Student: The target is a STAS domain protein from Mycobacteriaceae, with this sequence: MASRRRYEHAVRLTCHWPTASVAVISAHGAIDASNAGRMTDHAVAHVSRCRALVLDLRDLNFFGTEGFSALHRVSVSCARIGTRWAVVPGAAVTRVLRVCGPQCSLPTAHTVEAASATFADLPVRPPH

The starting minibinder is: NDDQEFKLRVKKYIYRQIKIRVKELGGEQDIAGLNSAYNATMALAESGGLTLERKDELINSLFSILNRMIAVIDVLEAEAAQ

Backbone model:
């Protein structure tokens, strides 16, 4: 019996931890109205568990204004908790940031390696 | 609700940036129809008395309009680069 894909909507979200303190969330495919909230929820779920969060968006083939709104939601969550973060934009994300970007306070890096390097010395988040 | 109000604030920010860029490119006429649709839809979204579902529909419509405006900017920028 074949199971039917329930509308992942061509976005895949994965996470890896280059260090104990830094989470890297990677998104592949497209971010639109149907899944921007899922990206936000996935990212926000990691905010309290790391000292720094990298959103690797280089491999998106589409990024709409819904995704831009989602990034601001992540920004608010990171600021509230005290977690540092950066976005690694690809072509699709850069297109939107070019329009919105000069007054946008979203932190960016050119590569995941560059973002990870700026966070390399962060201590593991202390327990309660 | 607070999530919907946050989304509306971000859309107003995006819209403002779009309008600035369109003006720099001389494209005010190119987005006139989309501009009218945005203003009408935003007015409805802020009118009060909406169910949560109806307000979400309007919020999603605003995102669609903004995406189309950015597509117009792409065209105008390609033309200006020639």
């Amino acid at each position: 019996m074949a199971s039917r894909r329930r509308y992942e909507h061509a976005v895949r979200l994965t996470c890896h931890w280059p260090t104990a303190s830094v989470a890297v969330i990677s998104a592949h495919g497209a971010i639109d109205a149907s899944n921007a909230g899922r990206m936000t929820d996935h990212a926000v779920a990691h905010v309290s568990r790391c000292r720094a969060l990298v959103l690797d968006l280089r491999d998106l083939n589409f990024f709409g204004t819904e995704g831009f709104s989602a990034l601001h939601r992540v920004s608010v969550s990171c600021a509230r908790i005290g977690t540092r973060w950066a976005v690694v934009p690809g072509a699709a994300v850069t297109r939107v940031l070019r329009v919105c970007g000069p007054q946008c306070s979203l932190p960016t890096a050119h590569t995941v390696e560059a973002a990870s390097a700026t966070f390399a010395d962060l201590p593991v988040r202390p327990p309660h | 609700n607070d999530d919907q109000e946050f989304k509306l604030r971000v859309k107003k920010y995006i819209y403002r940036q779009i309008k600035i860029r369109v003006k720099e490119l001389g494209g005010e006429q190119d987005i006139a129809g989309l501009n009218s649709a945005y203003n009408a839809t935003m007015a409805l979204a802020e009118s009060g008395g909406l169910t949560l579902e109806r307000k979400d529909e309007l919020i999603n419509s605003l995102f669609s309009i903004l995406n189309r405006m950015i597509a117009v900017i792409d065209v105008l920028e390609a033309e200006a680069a020639q």

Every structure and effect we discuss comes from computational prediction, not measurement.

The first step is Phe6→Tyr, in the binder's first helix, where the ring rests against target His72, Arg73 and Val76. What happens?

Tutor: The variant is predicted to bind worse. Tyrosine hydrogen-bonds to target His72 and the Arg73 backbone but loses Val76. Those bonds may not repay the cost of taking a hydroxyl out of water. The starting design remains our baseline, the best so far.

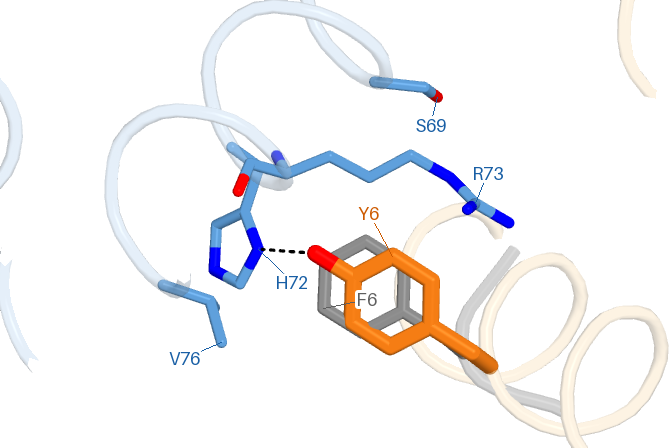
Phe6→Tyr near target His72, Arg73 and Val76, with the old side chain gray, the new one orange and target residues blue. Dashes in these pictures mark polar contacts in a single prediction; some don't hold up in repeat predictions, and the text doesn't count them.

Student: In the third helix, binder Phe63 lies against target Thr65, Glu66 and Ser69, while binder Asn67 hydrogen-bonds to Thr65 and Glu66. What about Phe63→Val with Asn67→Leu?

Tutor: That ranks far lower, with no reliable placement on the target. Leucine cannot make asparagine's side-chain hydrogen bonds, a plausible cause, but either swap could be responsible.

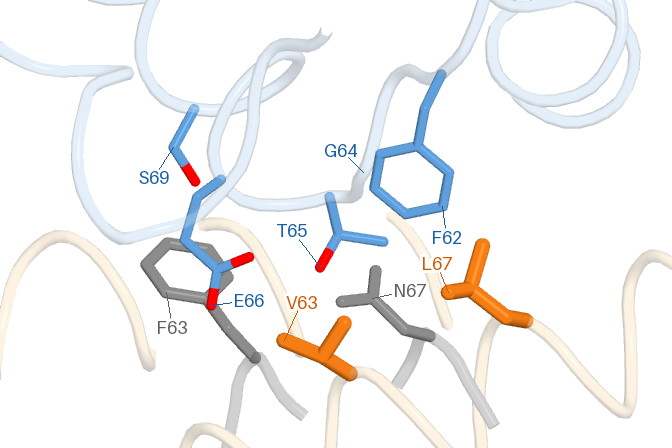
Phe63→Val and Asn67→Leu near target Thr65, Glu66 and Ser69.

Student: And Phe63→Ala alone, removing the ring that meets target Thr65, Glu66 and Ser69?

Tutor: It ranks about level, so the baseline stands. Alanine keeps this position's backbone hydrogen bond to target Thr65 and still touches Glu66, while binder Val10 picks up target His72. The ring itself appears dispensable.

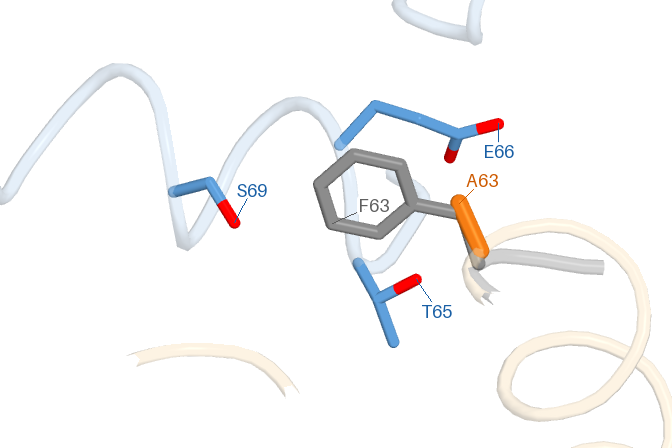
Phe63→Ala beside target Thr65, Glu66 and Ser69.

Student: Next come Asp2→Glu and Ala71→Asp. Binder Asp2, in the first helix, has no lasting target contact, and Ala71, in the third, only grazes target Arg95.

Tutor: The pair is predicted to bind better, and both swaps enter the baseline. Asp71 forms a salt bridge with target Arg95, Glu2 has no steady partner at this stage, and binder Phe6 loses target Val76. The new charge pair is the likeliest explanation, though it isn't tested alone.

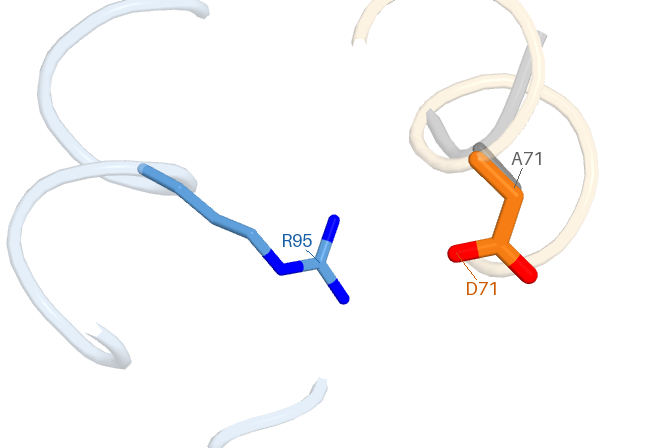
Ala71→Asp beside target Arg95.

Student: Binder Val10, in the first helix, sits against target Phe68 and Ser69. How does Val10→Tyr fare?

Tutor: The ranking hardly moves, and valine stays. Tyrosine keeps target Phe68 and trades Ser69 for His72, so there seems to be room for a ring but no net reward.

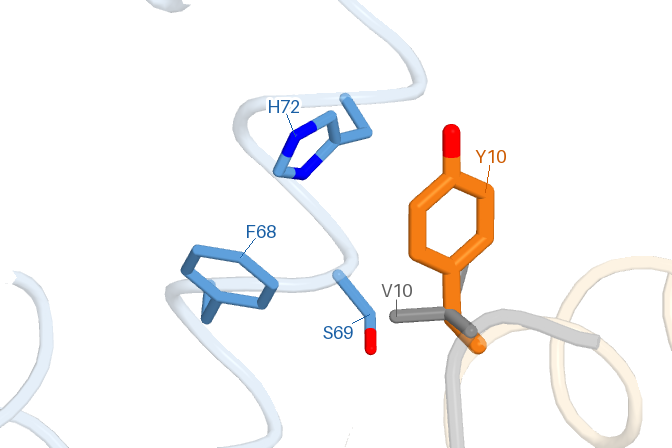
Val10→Tyr among target Phe68, Ser69 and His72.

Student: What about Phe63→Trp with Ile73→Leu? In the third helix, the phenylalanine covers target Thr65, Glu66 and Ser69, and the isoleucine meets target Val99.

Tutor: Predicted binding is much worse. Tryptophan touches the same three residues but lacks the backbone hydrogen bond to target Thr65. Leucine only brushes target Val99, which binder Gln17 and Ile70 now contact. The changed shapes may shift how the helix sits, but their effects can't be separated.

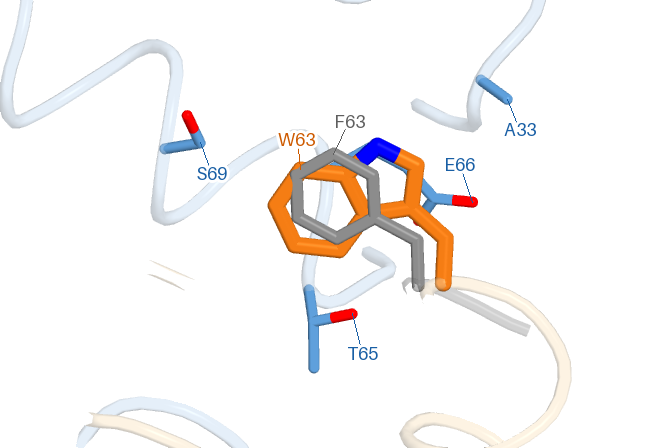
Phe63→Trp near target Ala33, Thr65, Glu66 and Ser69.

Student: The next step combines Asp3→Asn and Asn60→His. Binder Asp3, in the first helix, forms a salt bridge with target Arg73, and binder Asn60, in the third, just reaches target Ala33.

Tutor: It ranks about the same, and neither swap is kept. Asn3 hydrogen-bonds to target Arg73, His60 still only skims target Ala33, and binder Phe6 regains target Val76. A neutral hydrogen bond may be able to stand in for the salt bridge.

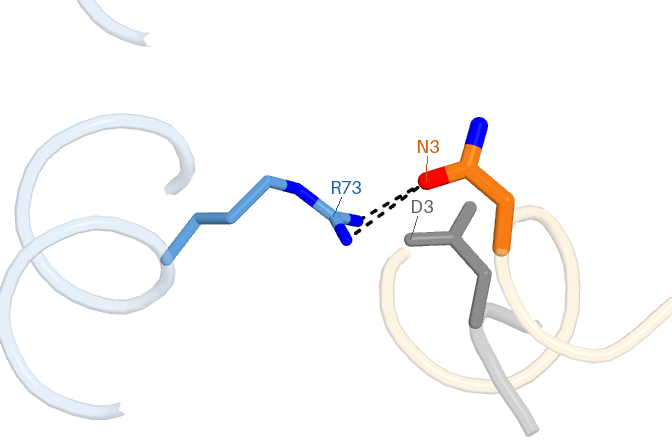
Asp3→Asn beside target Arg73.

Student: Back at the binder's ring over target Thr65, Glu66 and Ser69, what does Phe63→Leu do?

Tutor: It ranks far below the baseline, and the predicted complex is too uncertain to read contacts from. Since alanine is tolerated, losing the ring can't be the whole explanation. Perhaps branched leucine fits badly where a flat ring or a small methyl group is accommodated.

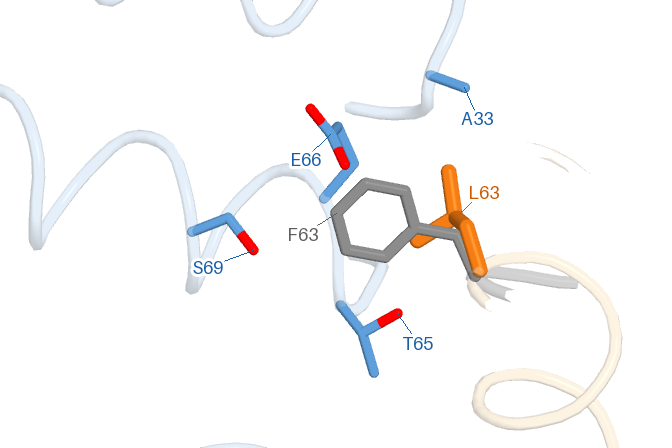
Phe63→Leu near target Ala33, Thr65, Glu66 and Ser69.

Student: Binder Tyr13, in the first helix, leans on target Phe68, Cys100 and Cys104 and hydrogen-bonds to both cysteines' backbones. What comes of Tyr13→Arg?

Tutor: That design is predicted to bind worse. Arginine hydrogen-bonds to target His72 and the Gln103 backbone, and binder Gln17 also reaches Gln103, but the tyrosine's contacts are gone. This largely nonpolar patch probably suits a ring better than a flexible, charged chain.

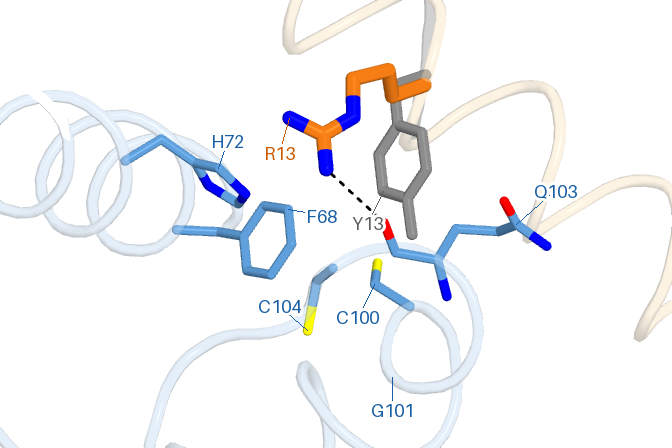
Tyr13→Arg among target Phe68, His72, Cys100, Gln103 and Cys104.

Student: And Phe63→Lys, replacing the ring next to target Thr65, Glu66 and Ser69?

Tutor: It ranks much lower, and no trustworthy bound arrangement emerges. You might expect lysine to pair with target Glu66, but a nearby opposite charge guarantees nothing. Partly burying a long, charged chain could cost more than it returns.

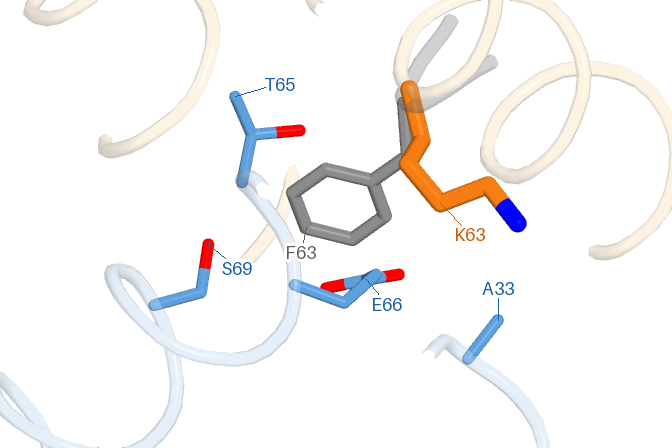
Phe63→Lys near target Ala33, Thr65, Glu66 and Ser69.

Student: What about Gln17→Asp with Ile70→Trp? The glutamine, in the first helix, touches target Cys100, and the isoleucine, in the third, lies against target Arg95.

Tutor: Together they are predicted to bind far worse, and the binder's position becomes uncertain. Tryptophan may crowd the interface, or aspartate may put a charge against a nonpolar surface. This step can't distinguish the two.

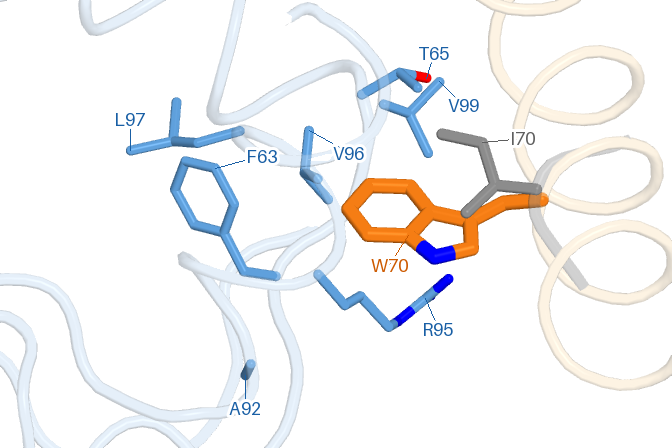
Ile70→Trp, with the variant laid onto the earlier design's pose, near target Arg95, Val96 and Val99.

Student: How does Asp3→Gln do, at the binder's salt bridge to target Arg73?

Tutor: It ranks lower. Glutamine makes only glancing contact with target Arg73. Asparagine, also neutral, holds a hydrogen bond there in its paired step, so the trouble may be glutamine's extra length as much as the missing charge.

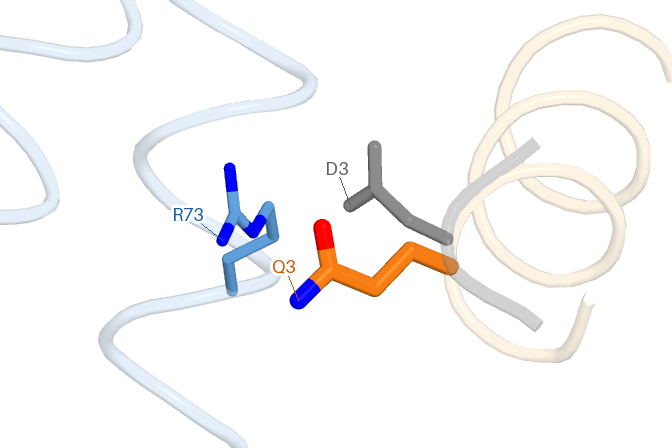
Asp3→Gln beside target Arg73.

Student: Now take Ile14→Thr with Gln17→Glu, both in the first helix. The isoleucine nestles among target Thr65, Phe68 and Cys100, and the glutamine also meets Cys100.

Tutor: The prediction is for worse binding. Threonine scarcely reaches those three partners, while glutamate keeps target Cys100 and adds Gln103. Binder Phe6 and Val10 gain target Val76 and His72, respectively. Looser hydrophobic packing at position 14 is a reasonable suspect, though the added charge could contribute.

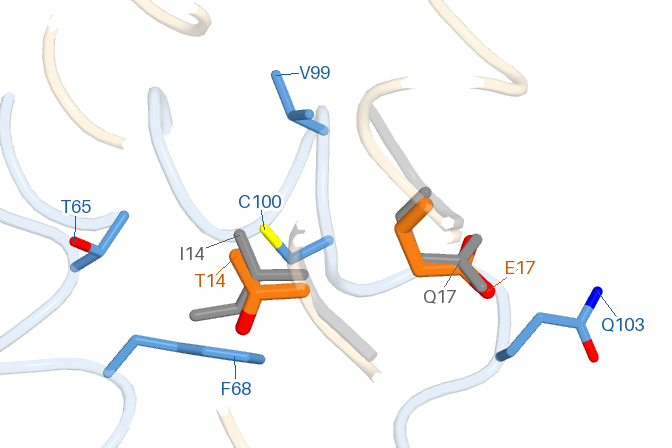
Ile14→Thr and Gln17→Glu near target Thr65, Phe68, Cys100 and Gln103.

Student: Binder Tyr15, in the first helix, and Asn35, in the second, have no consistent contact with the target. What do Tyr15→Leu and Asn35→Lys do?

Tutor: The design ranks higher and becomes the baseline. Neither new residue engages the target steadily, so contacts don't explain the gain. Leucine and lysine both favor helices, and one or both might stabilize the binder's fold.

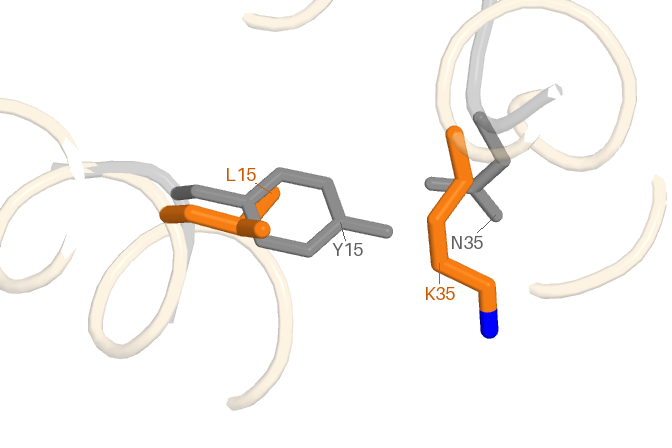
Tyr15→Leu and Asn35→Lys, with no target residue close enough to be drawn.

Student: Binder Asn67 hydrogen-bonds to target Glu66 and to both the backbone and side chain of Thr65. What happens with Asn67→Trp?

Tutor: It is predicted to bind much worse, with no dependable picture of the complex. A bulky indole probably can't reproduce the small amide's hydrogen bonds. That agrees with the earlier pair containing leucine here, and this time the swap stands alone.

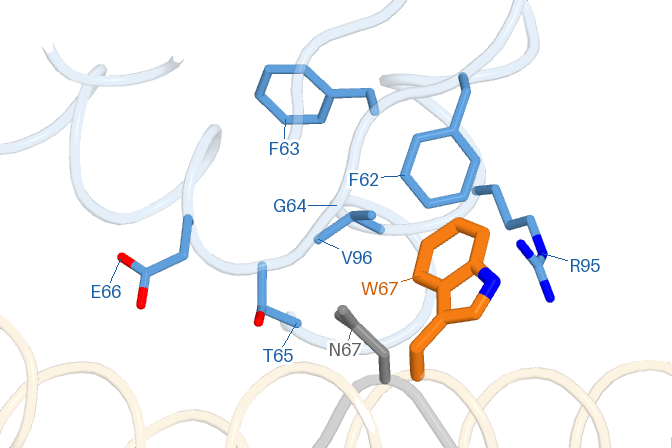
Asn67→Trp near target Gly64, Thr65, Glu66 and Arg95.

Student: What about Lys11→Ile? That lysine is in the binder's first helix and has no regular partner on the target.

Tutor: This ranks far higher and is carried into the baseline. Isoleucine has no regular partner either, so the contacts offer no explanation. It might improve packing between the binder's own helices, helping to position its neighbors Val10 and Ile14, but that is conjecture.

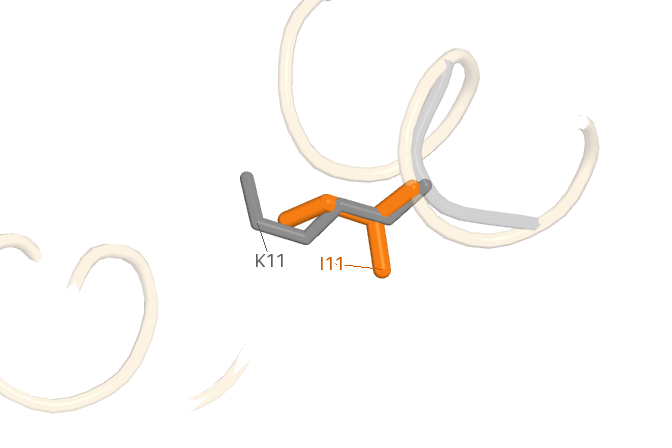
Lys11→Ile, with no target residue near enough to be shown.

Student: And Ile14→Leu, at the binder position that touches target Thr65, Phe68 and Cys100?

Tutor: Predicted binding is essentially unchanged, so isoleucine stays. Leucine holds target Thr65 and Phe68 but loses Cys100. Binder Tyr13 also loses its hydrogen bond to that cysteine's backbone, while binder Gln17 gains target Val99. A hydrophobic side chain of the same size seems to do enough.

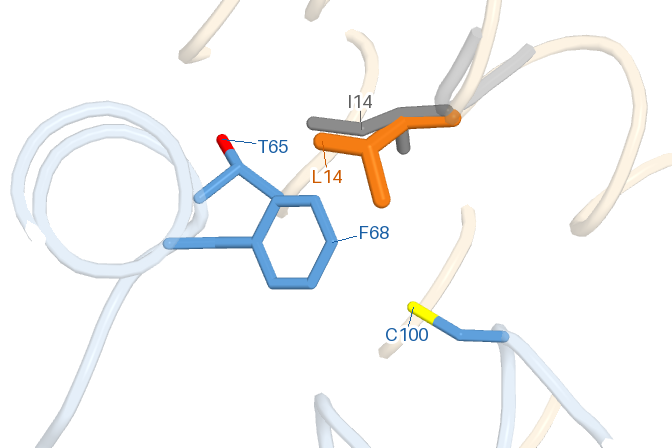
Ile14→Leu among target Thr65, Phe68 and Cys100.

Student: What about Tyr13→Phe with Arg54→Lys? The tyrosine contacts target Phe68, Cys100 and Cys104, with hydrogen bonds to the cysteines' backbones. The arginine, in the third helix, has no stable target contact.

Tutor: The pair ranks about even with the baseline and isn't adopted. Phenylalanine lies against target Phe68, Gln103 and Cys104 without those hydrogen bonds, and Lys54 finds no steady partner. Set beside Tyr13→Arg, this suggests that the ring matters more than the hydroxyl.

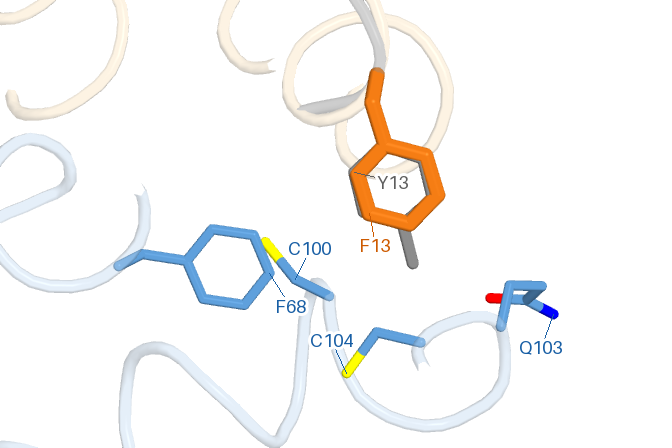
Tyr13→Phe among target Phe68, Cys100, Gln103 and Cys104.

Student: Which design comes out best overall?

Tutor: The one carrying Asp2→Glu, Lys11→Ile, Tyr15→Leu, Asn35→Lys and Ala71→Asp. It ranks far above the start, and its interface is predicted with confidence. Its sequence is: NEDQEFKLRVIKYILRQIKIRVKELGGEQDIAGLKSAYNATMALAESGGLTLERKDELINSLFSILNRMIDVIDVLEAEAAQ

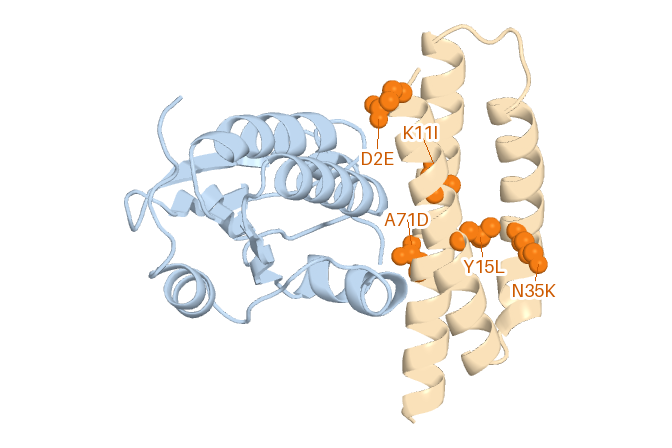
The whole final complex, with the target pale blue, the binder pale orange and side chains that differ from the start as orange spheres.

Student: So what does this target want from a binder?

Tutor: The predictions favor two helices presenting a mostly nonpolar center with acidic residues at its edges. On the binder's first helix, Phe6, Val10, Tyr13 and Ile14 cover the target surface around Phe68, His72 and Cys100. Position 6 does better with phenylalanine than tyrosine, and 10 accepts valine or tyrosine. Position 13 appears to want an aromatic ring, and 14 a hydrophobic side chain such as isoleucine or leucine.

On the third helix, the predictions favor keeping binder Asn67 for its hydrogen bonds to target Thr65 and Glu66. Binder position 63 takes phenylalanine or alanine, both of which preserve the backbone hydrogen bond to target Thr65. Binder Leu66 and Ile73 add packing against target Thr65 and Val99, respectively.

At the edges of the final model, binder Glu2 and Asp3 both pair with target Arg73, while binder Asp71, Asp74 and Glu77 form salt bridges across target Arg95 and Arg98. Outside the direct contacts, the predictions also favor binder Ile11, and Leu15 together with Lys35.

The swaps they discourage are leucine or lysine at binder position 63, tryptophan at 67, arginine at 13, tyrosine at 6 and glutamine at 3. Valine or tryptophan at 63, leucine at 67 or 73, tryptophan at 70, threonine at 14 and an acid at 17 also deserve caution, though each appears only in a pair that ranks lower.